Client: My target is a stress-response A/B barrel domain-containing protein from Bacteroidota.

Target sequence: MIHHIVMFKLSDTENRALKEHNKRELKKRLEALPPKIDVIRSMEVGINVKESPRAFDVVLVSTFDNLDDLETYRVHPAHQEVVSYVGQIREQTASVDYEM

Starting nanobody: QVQLQESGGGLVQAGGSLRLSCAASRSLSSIGAINWYRQPPGMQRELVATILYNGKTYYADSVKGRFTISRDRARNTVYLQMNSLKPEDTGVYYCNAIPRRYGSDPFPHYWGQGTQVTVSS

Predicted starting complex, target first:
């Protein structure tokens, strides 16, 4: 079982209302992936509720059977649409992939 | 680095067929996905078809049943067979590759220069 964790820090490119919209839109787009991508075993998306100097804005917590399934997910066209959107709104991402 | 060269575009009447080719400079086994995009006149590029490294294929709804993506691993080439062409299929068709990687983010995409497809009514 592969755990795929991604944290997103979104850009402050406009007003705060736009940033809050982008968090919700990212969550919506990520949560639409499991019905389209059969290798996703589980997926949860959280929006950060505690401000701090080190905090990111959105977290993806997902699982896959193995690294080959994670690669299938990575290159899947539905996921690639989300990657394109993320590229427009992110300042920074961080990720950890681990086995349990 | 992946270099991609498209060929096979041209002028065709509605109802006709064309086959596009995308030759890759690397083994297809090192490429995670090959995509065909098209850019209609005055519009943004849109995804048309995808073939993954494991052979799985995906199509836009507008072309499903008419277009078929396939590959020849020995020639490092991906094809787009386009049947029952319509004037709305007119545009520049681009080959796009995503190399295989394990781990996360961000994914470089490599693009060909495009080939024109014109479908006359």
């Amino acid at each position: 079982m592969i755990h795929h964790i991604v944290m997103f820090k979104l850009s402050d490119t406009e007003n705060r209302a736009l940033k809050e919209h982008n968090k919700r839109e990212l969550k919506k787009r990520l949560e639409a992936l499991p019905p389209k991508i059969d290798v996703i075993r589980s997926m949860e998306v959280g929006i950060n509720v505690k401000e701090s100097p080190r905090a990111f804005d959105v977290v993806l917590v997902s699982t896959f059977d193995n690294l080959d399934d994670l690669e299938t997910y990575r290159v899947h066209p539905a996921h690639q649409e989300v990657v394109s959107y993320v590229g427009q709104i992110r300042e920074q991402t961080a990720s950890v992939d681990y086995e349990m | 680095q992946v270099q991609l060269q498209e060929s096979g575009g041209g002028l065709v009447q509605a109802g006709g067929s064309l086959r596009l080719s995308c030759a890759a400079s690397r083994s297809l086994s090192s490429i995670g996905a090959i995509n065909w995009y098209r850019q209609p006149p005055g519009m943004q590029r849109e995804l048309v078809a995808t073939i993954l490294y494991n052979g799985k294929t995906y199509y836009a709804d507008s072309v499903k049943g008419r277009f078929t993506i396939s590959r020849d691993r020995a020639r490092n080439t991906v094809y787009l067979q386009m049947n029952s062409l319509k004037p709305e299929d007119t545009g520049v068709y681009y080959c796009n590759a995503i190399p295989r990687r394990y781990g996360s983010d961000p994914f470089p995409h490599y693009w060909g220069q495009g080939t024109q497809v014109t479908v006359s009514s």

Consultant: All structures and outcomes here are computed rather than measured, so real binding may differ.

Client: Numbering sequentially along each chain, what does T50D do in the nanobody?

Consultant: It is a far poorer predicted binder. Thr50, in CDR2, rests against the target's Pro77, whereas the aspartate mutant has no reliable docked position. Burying a charge against that nonpolar ring is probably costly.

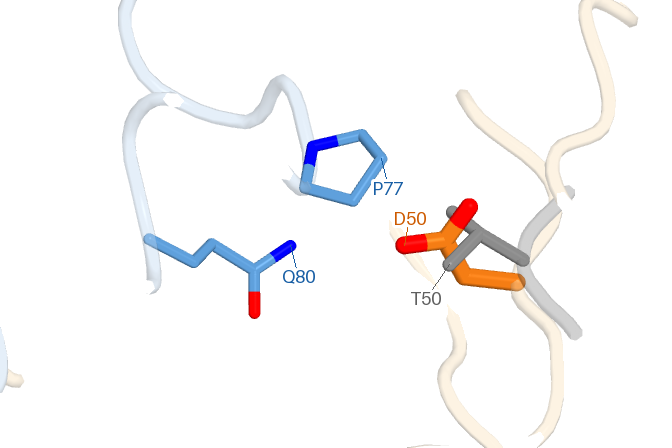
T50D beside target Pro77 and Gln80, with the old side chain gray, the new one orange and target residues blue. Dashes in these pictures mark polar contacts in a single prediction; the discussion ignores those that don't recur across predictions.

Client: What about R101G?

Consultant: It ranks better and becomes the parent. This CDR3 position hydrogen-bonds to the target's Glu71 and Arg74 through its backbone, and glycine keeps both bonds. The binder's Arg100 now leans on Glu71, while its Ile98 leaves target Val75. Glycine may let the loop settle more easily, or remove a positive charge near Arg74.

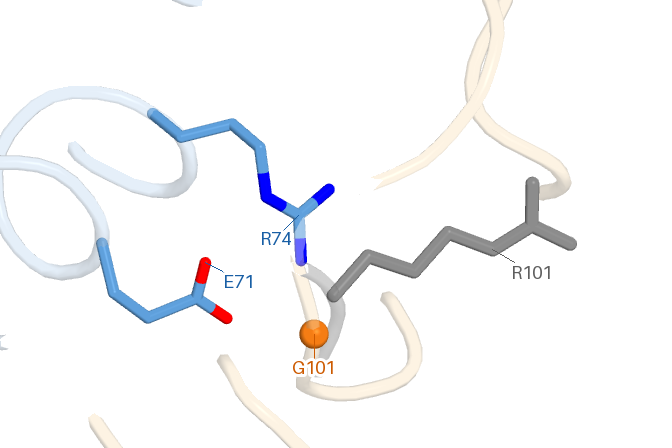
R101G with target Glu71 and Arg74.

Client: Suppose we combine Y53L and Y102L.

Consultant: Predicted affinity decreases. Tyr53 in CDR2 hydrogen-bonds to the target's Asp68 and Thr72 and lies against Glu71 and Val75, but leucine holds no lasting contact. In CDR3, Tyr102 touches the target's Leu67, Leu70 and Glu71, whereas leucine only grazes Arg74. Broad rings may cover this helix better, though either substitution could be responsible.

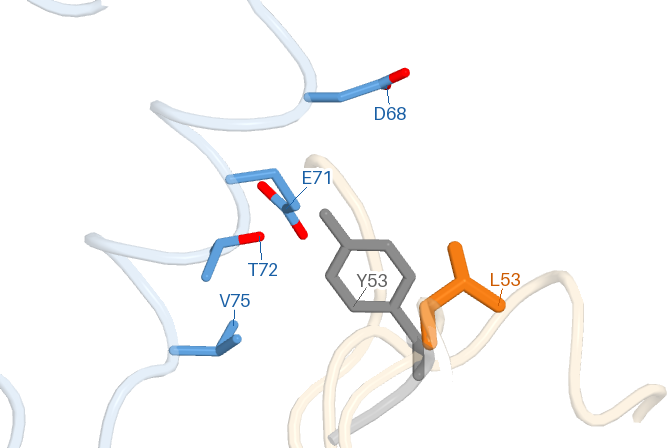
Y53L with target Asp68, Glu71, Thr72 and Val75.

Client: How does Y58N fare?

Consultant: It ranks far worse. The binder's Tyr58 lies across target His76 and Pro77 and hydrogen-bonds to the histidine. With asparagine, no convincing complex emerges. A short, polar amide presumably cannot replace the surface that tyrosine offers those two rings.

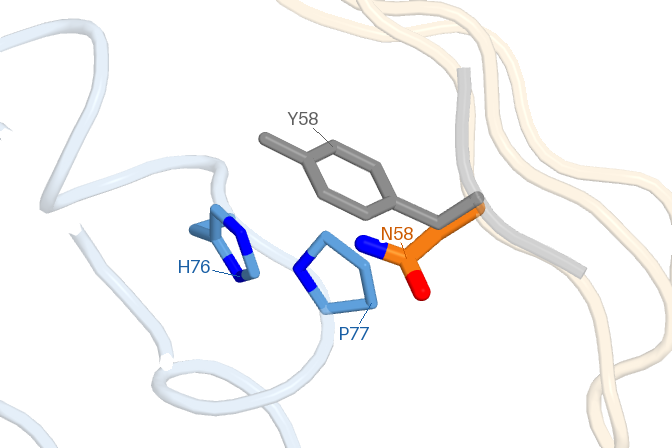
Y58N with target His76 and Pro77.

Client: And I98H with G101T?

Consultant: The pair is computed to be highly unfavorable. In the parent's CDR3, Ile98 sits against target Gln80 and the Gly101 backbone bonds to Glu71 and Arg74, but the mutant's placement is uncertain. Histidine may fit poorly, or branched threonine may strain the loop; the effects cannot be separated.

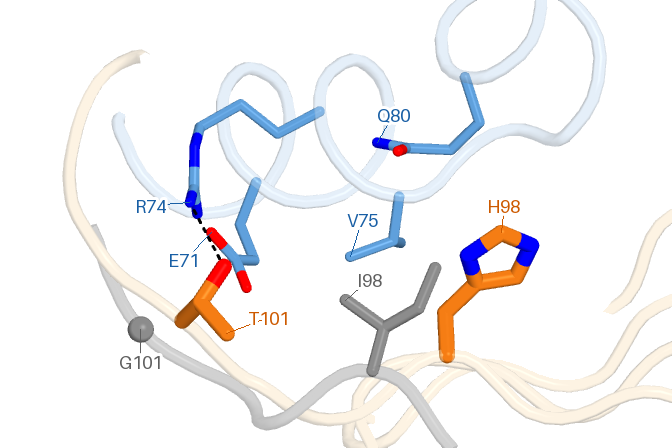
I98H and G101T with target Glu71, Arg74, Val75 and Gln80.

Client: What happens with P99L?

Consultant: Predicted affinity is essentially unchanged, so proline stays. Both residues bond to target Arg74 through the CDR3 backbone, which probably explains the tolerance. The binder's Tyr102 stops resting on target Leu67 at no apparent cost.

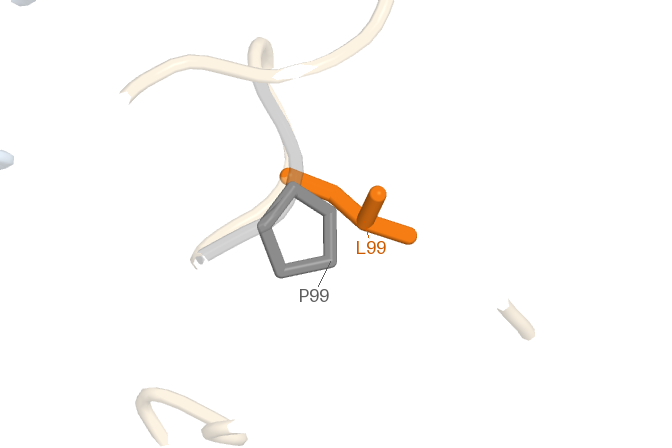
P99L, with no target residue near enough to be drawn.

Client: How about G32L?

Consultant: This mutant is a much poorer predicted binder. Gly32 in CDR1 just brushes the target's Val75, and with leucine there the nanobody finds no dependable docking arrangement. The space is probably too tight for a bulky side chain.

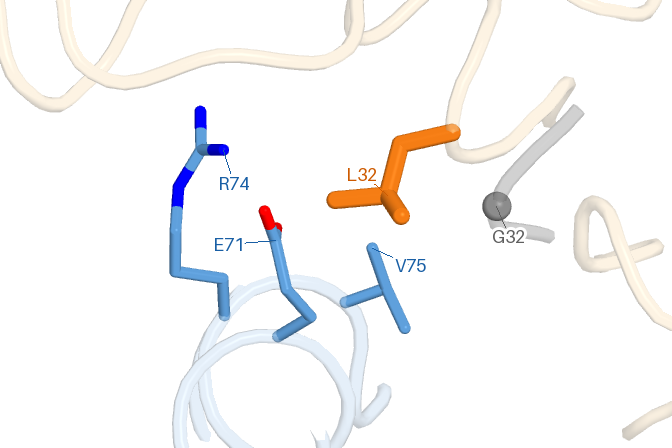
G32L with target Glu71, Arg74 and Val75.

Client: What do R100V and D105L do together?

Consultant: They rank about level with the parent and are not kept. CDR3 loses two salt bridges, from Arg100 to target Asp68 and from Asp105 to target Arg90. Valine scarcely reaches Glu71 and Arg74, and leucine has no stable partner. The binder's Asn35 also replaces its His109 in bonding to target Gln80. The bridges appear dispensable, perhaps because water competes for exposed charges.

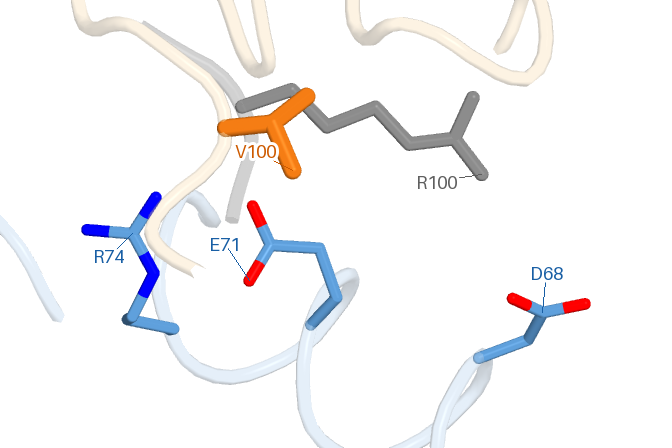
R100V with target Asp68, Glu71 and Arg74.

Client: What about Y53F with D105P?

Consultant: Predicted affinity increases, and both substitutions join the parent. Phe53 gives up tyrosine's hydrogen bonds but still covers the target's Asp68, Glu71 and Thr72, suggesting that the ring matters more than the hydroxyl. Pro105 trades the Arg90 salt bridge for contact with target Val83 and a backbone bond to Thr93, on a strand.

The binder's Leu52 and Ile98 also gain packing on target Thr72 and Val75, respectively, while its Tyr58 and Gly101 each lose a hydrogen bond. Closer nonpolar fit may explain the gain, but neither substitution can be credited alone.

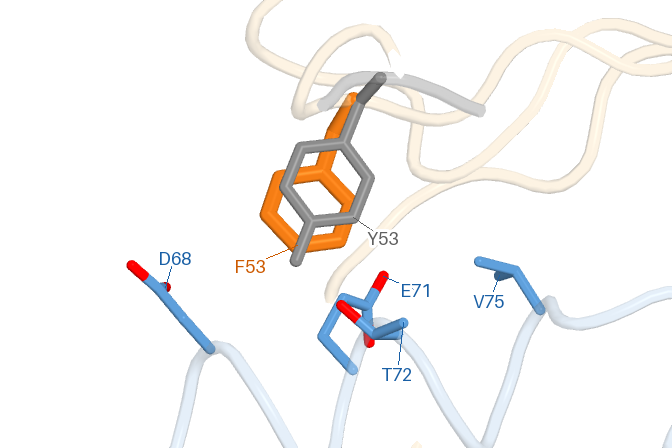
Y53F with target Asp68, Glu71, Thr72 and Val75.

Client: And N54P with F107K?

Consultant: That mutant ranks far worse. The parent's Asn54, in CDR2, hydrogen-bonds to target Thr72, and its Phe107, in CDR3, nestles against Arg74, His79 and Val83. The mutant has no trustworthy binding mode. Proline could distort CDR2, while lysine would replace an aromatic surface with a positive charge beside Arg74.

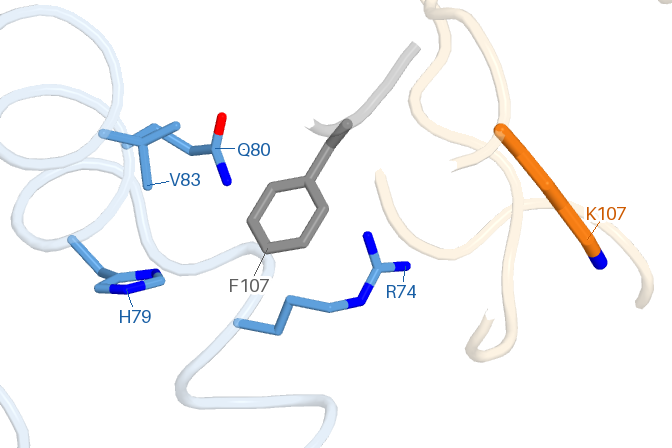
F107K, laid onto the parent's pose, with target Arg74, His79, Gln80 and Val83.

Client: What if we pair N54Y with Y102F?

Consultant: Predicted affinity decreases sharply. Tyr54 rests on target Thr72 in place of asparagine's hydrogen bond. Meanwhile, the binder's Leu52 and Phe53 both lose Thr72, and Phe53 also leaves Asp68. Phe102 keeps its backbone bond to target Arg74 and adds packing there. Crowding in CDR2 is therefore a plausible cause, though the lost hydroxyl at position 102 could contribute.

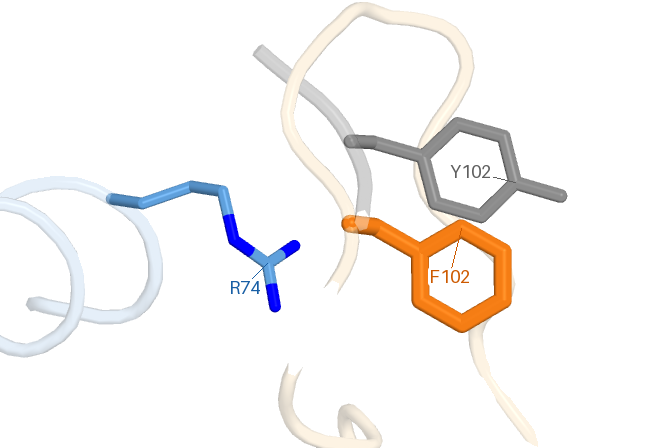
Y102F with target Arg74.

Client: How do L52I and H109Q fare?

Consultant: They are computed to be favorable, and this mutant becomes the parent. Ile52 touches the target's Thr72 and Val75, as leucine does. Gln109, in CDR3, drops histidine's bond to target Gln80 and finds no regular partner. The binder also loses Asn54's bond to Thr72 and Ile98's contact with Val75. Isoleucine may fit more snugly, but the contacts do not explain the gain.

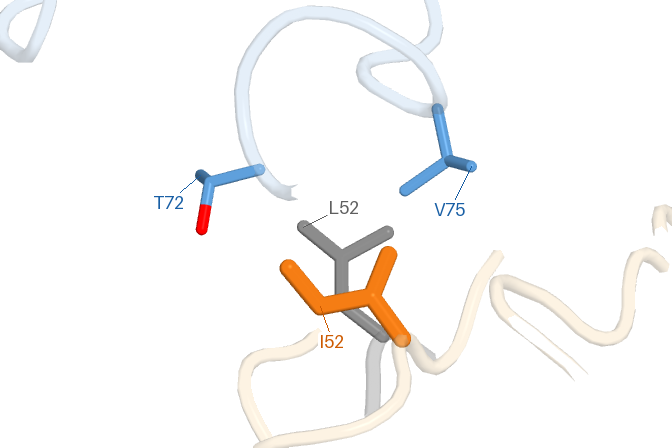
L52I with target Thr72 and Val75.

Client: What about I52Q with P106E?

Consultant: The result is a far poorer predicted binder. Gln52 keeps the contacts with target Thr72 and Val75 and adds a bond to the Thr72 backbone. Glu106, in CDR3, forms a salt bridge with target Arg90, where proline simply packs. However, the binder's Phe53 leaves Thr72, its Pro105 leaves Val83, and its Tyr102 loses the Arg74 bond. New polar contacts seem not to repay the disturbed fit.

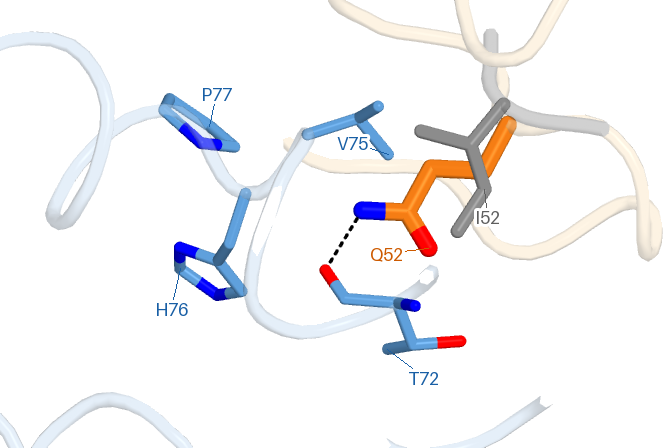
I52Q with target Thr72, Val75, His76 and Pro77.

Client: And I52M with I98T?

Consultant: These rank far below the parent. Met52 shifts from the target's Thr72 and Val75 to His76, and Thr98 touches Val75 instead of Gln80. The binder's Tyr58 loses both His76 and Pro77, and its Pro105 loses the Thr93 bond, although hydrogen bonds appear elsewhere. The longer methionine may displace Tyr58, but the smaller, more polar threonine could matter too.

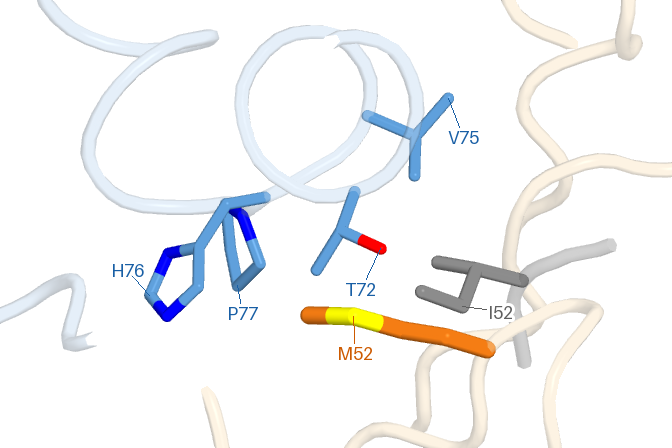
I52M with target Thr72, Val75, His76 and Pro77.

Client: What do G32S and P105I do?

Consultant: Predicted affinity holds about steady, and the parent stays. Ser32 hydrogen-bonds to target Glu71, apparently fitting where leucine does not. Ile105 preserves proline's Val83 contact and Thr93 backbone bond, though not its contact with Val86. The binder's Arg100 loses its salt bridges to target Asp68 and Glu71, again suggesting that they are not essential.

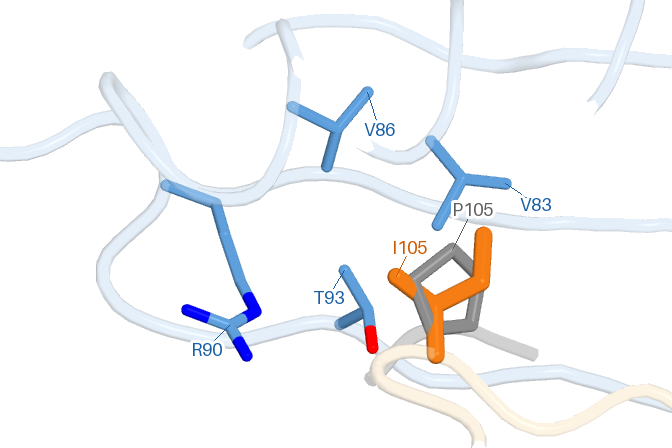
P105I with target Val83, Val86, Arg90 and Thr93.

Client: How about Y58V with R100D?

Consultant: The combination is computed to be unfavorable. Val58 still meets target His76 and Pro77, but with less surface than tyrosine. Asp100 lacks arginine's salt bridges and only skims target Glu71 and Arg74. The nanobody shifts, its Tyr102 losing the Arg74 bond and its Pro105 losing Val83 and Thr93. Since valine is tolerated at position 100 in another pair, repulsion from the target's acidic residues or the missing ring at 58 is a likelier cause than the lost bridges.

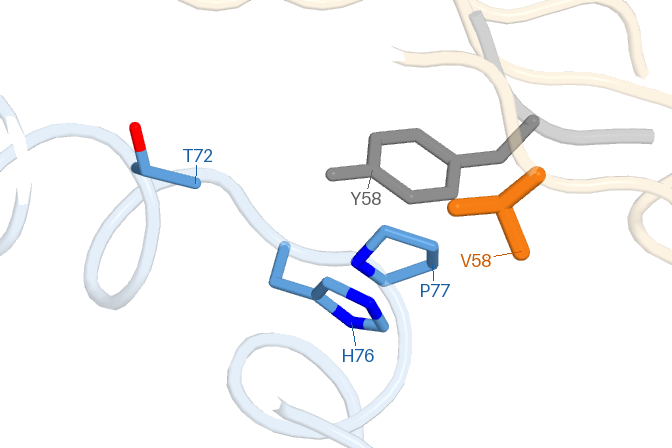
Y58V with target Thr72, His76 and Pro77.

Client: Which design comes out best overall?

Consultant: The one carrying L52I, Y53F, R101G, D105P and H109Q. It ranks far better than the start, and its interface is predicted with confidence.

Final sequence: QVQLQESGGGLVQAGGSLRLSCAASRSLSSIGAINWYRQPPGMQRELVATIIFNGKTYYADSVKGRFTISRDRARNTVYLQMNSLKPEDTGVYYCNAIPRGYGSPPFPQYWGQGTQVTVSS

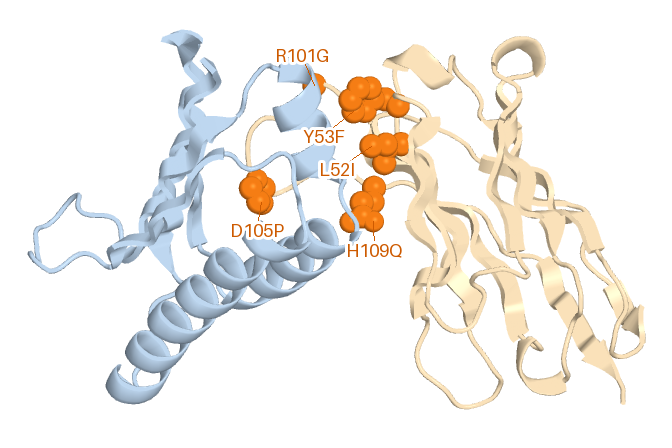
The whole final complex, with the target pale blue, the binder pale orange and side chains that differ from the start as orange spheres.

Client: So what does this target want from a binder?

Consultant: The predictions favor close, largely nonpolar cover of the target's helical surface from Asp68 to Val86. In CDR2, that means an aromatic ring at 53 over Asp68, Glu71 and Thr72, a branched hydrophobic residue at 52 on Thr72 and Val75, uncharged Thr50 against Pro77, and Tyr58 across His76 and Pro77. In CDR1, they favor a small residue at 32.

In CDR3, they favor Ile98 against target Gln80, glycine at 101, and backbone bonds from 99 and 102 to Arg74. Proline or isoleucine at 105 meets Val83 and bonds to Thr93, Pro106 rests on Arg90, and Phe107 covers Arg74, His79 and Val83. Several of these preferences come from paired substitutions and are less certain.

The predictions argue against aspartate at 50, bulk at 32 and a small side chain at 58. More tentatively, they disfavor proline or a large ring at 54, an acid at 100, lysine at 107, and trading good packing for extra hydrogen bonds or salt bridges.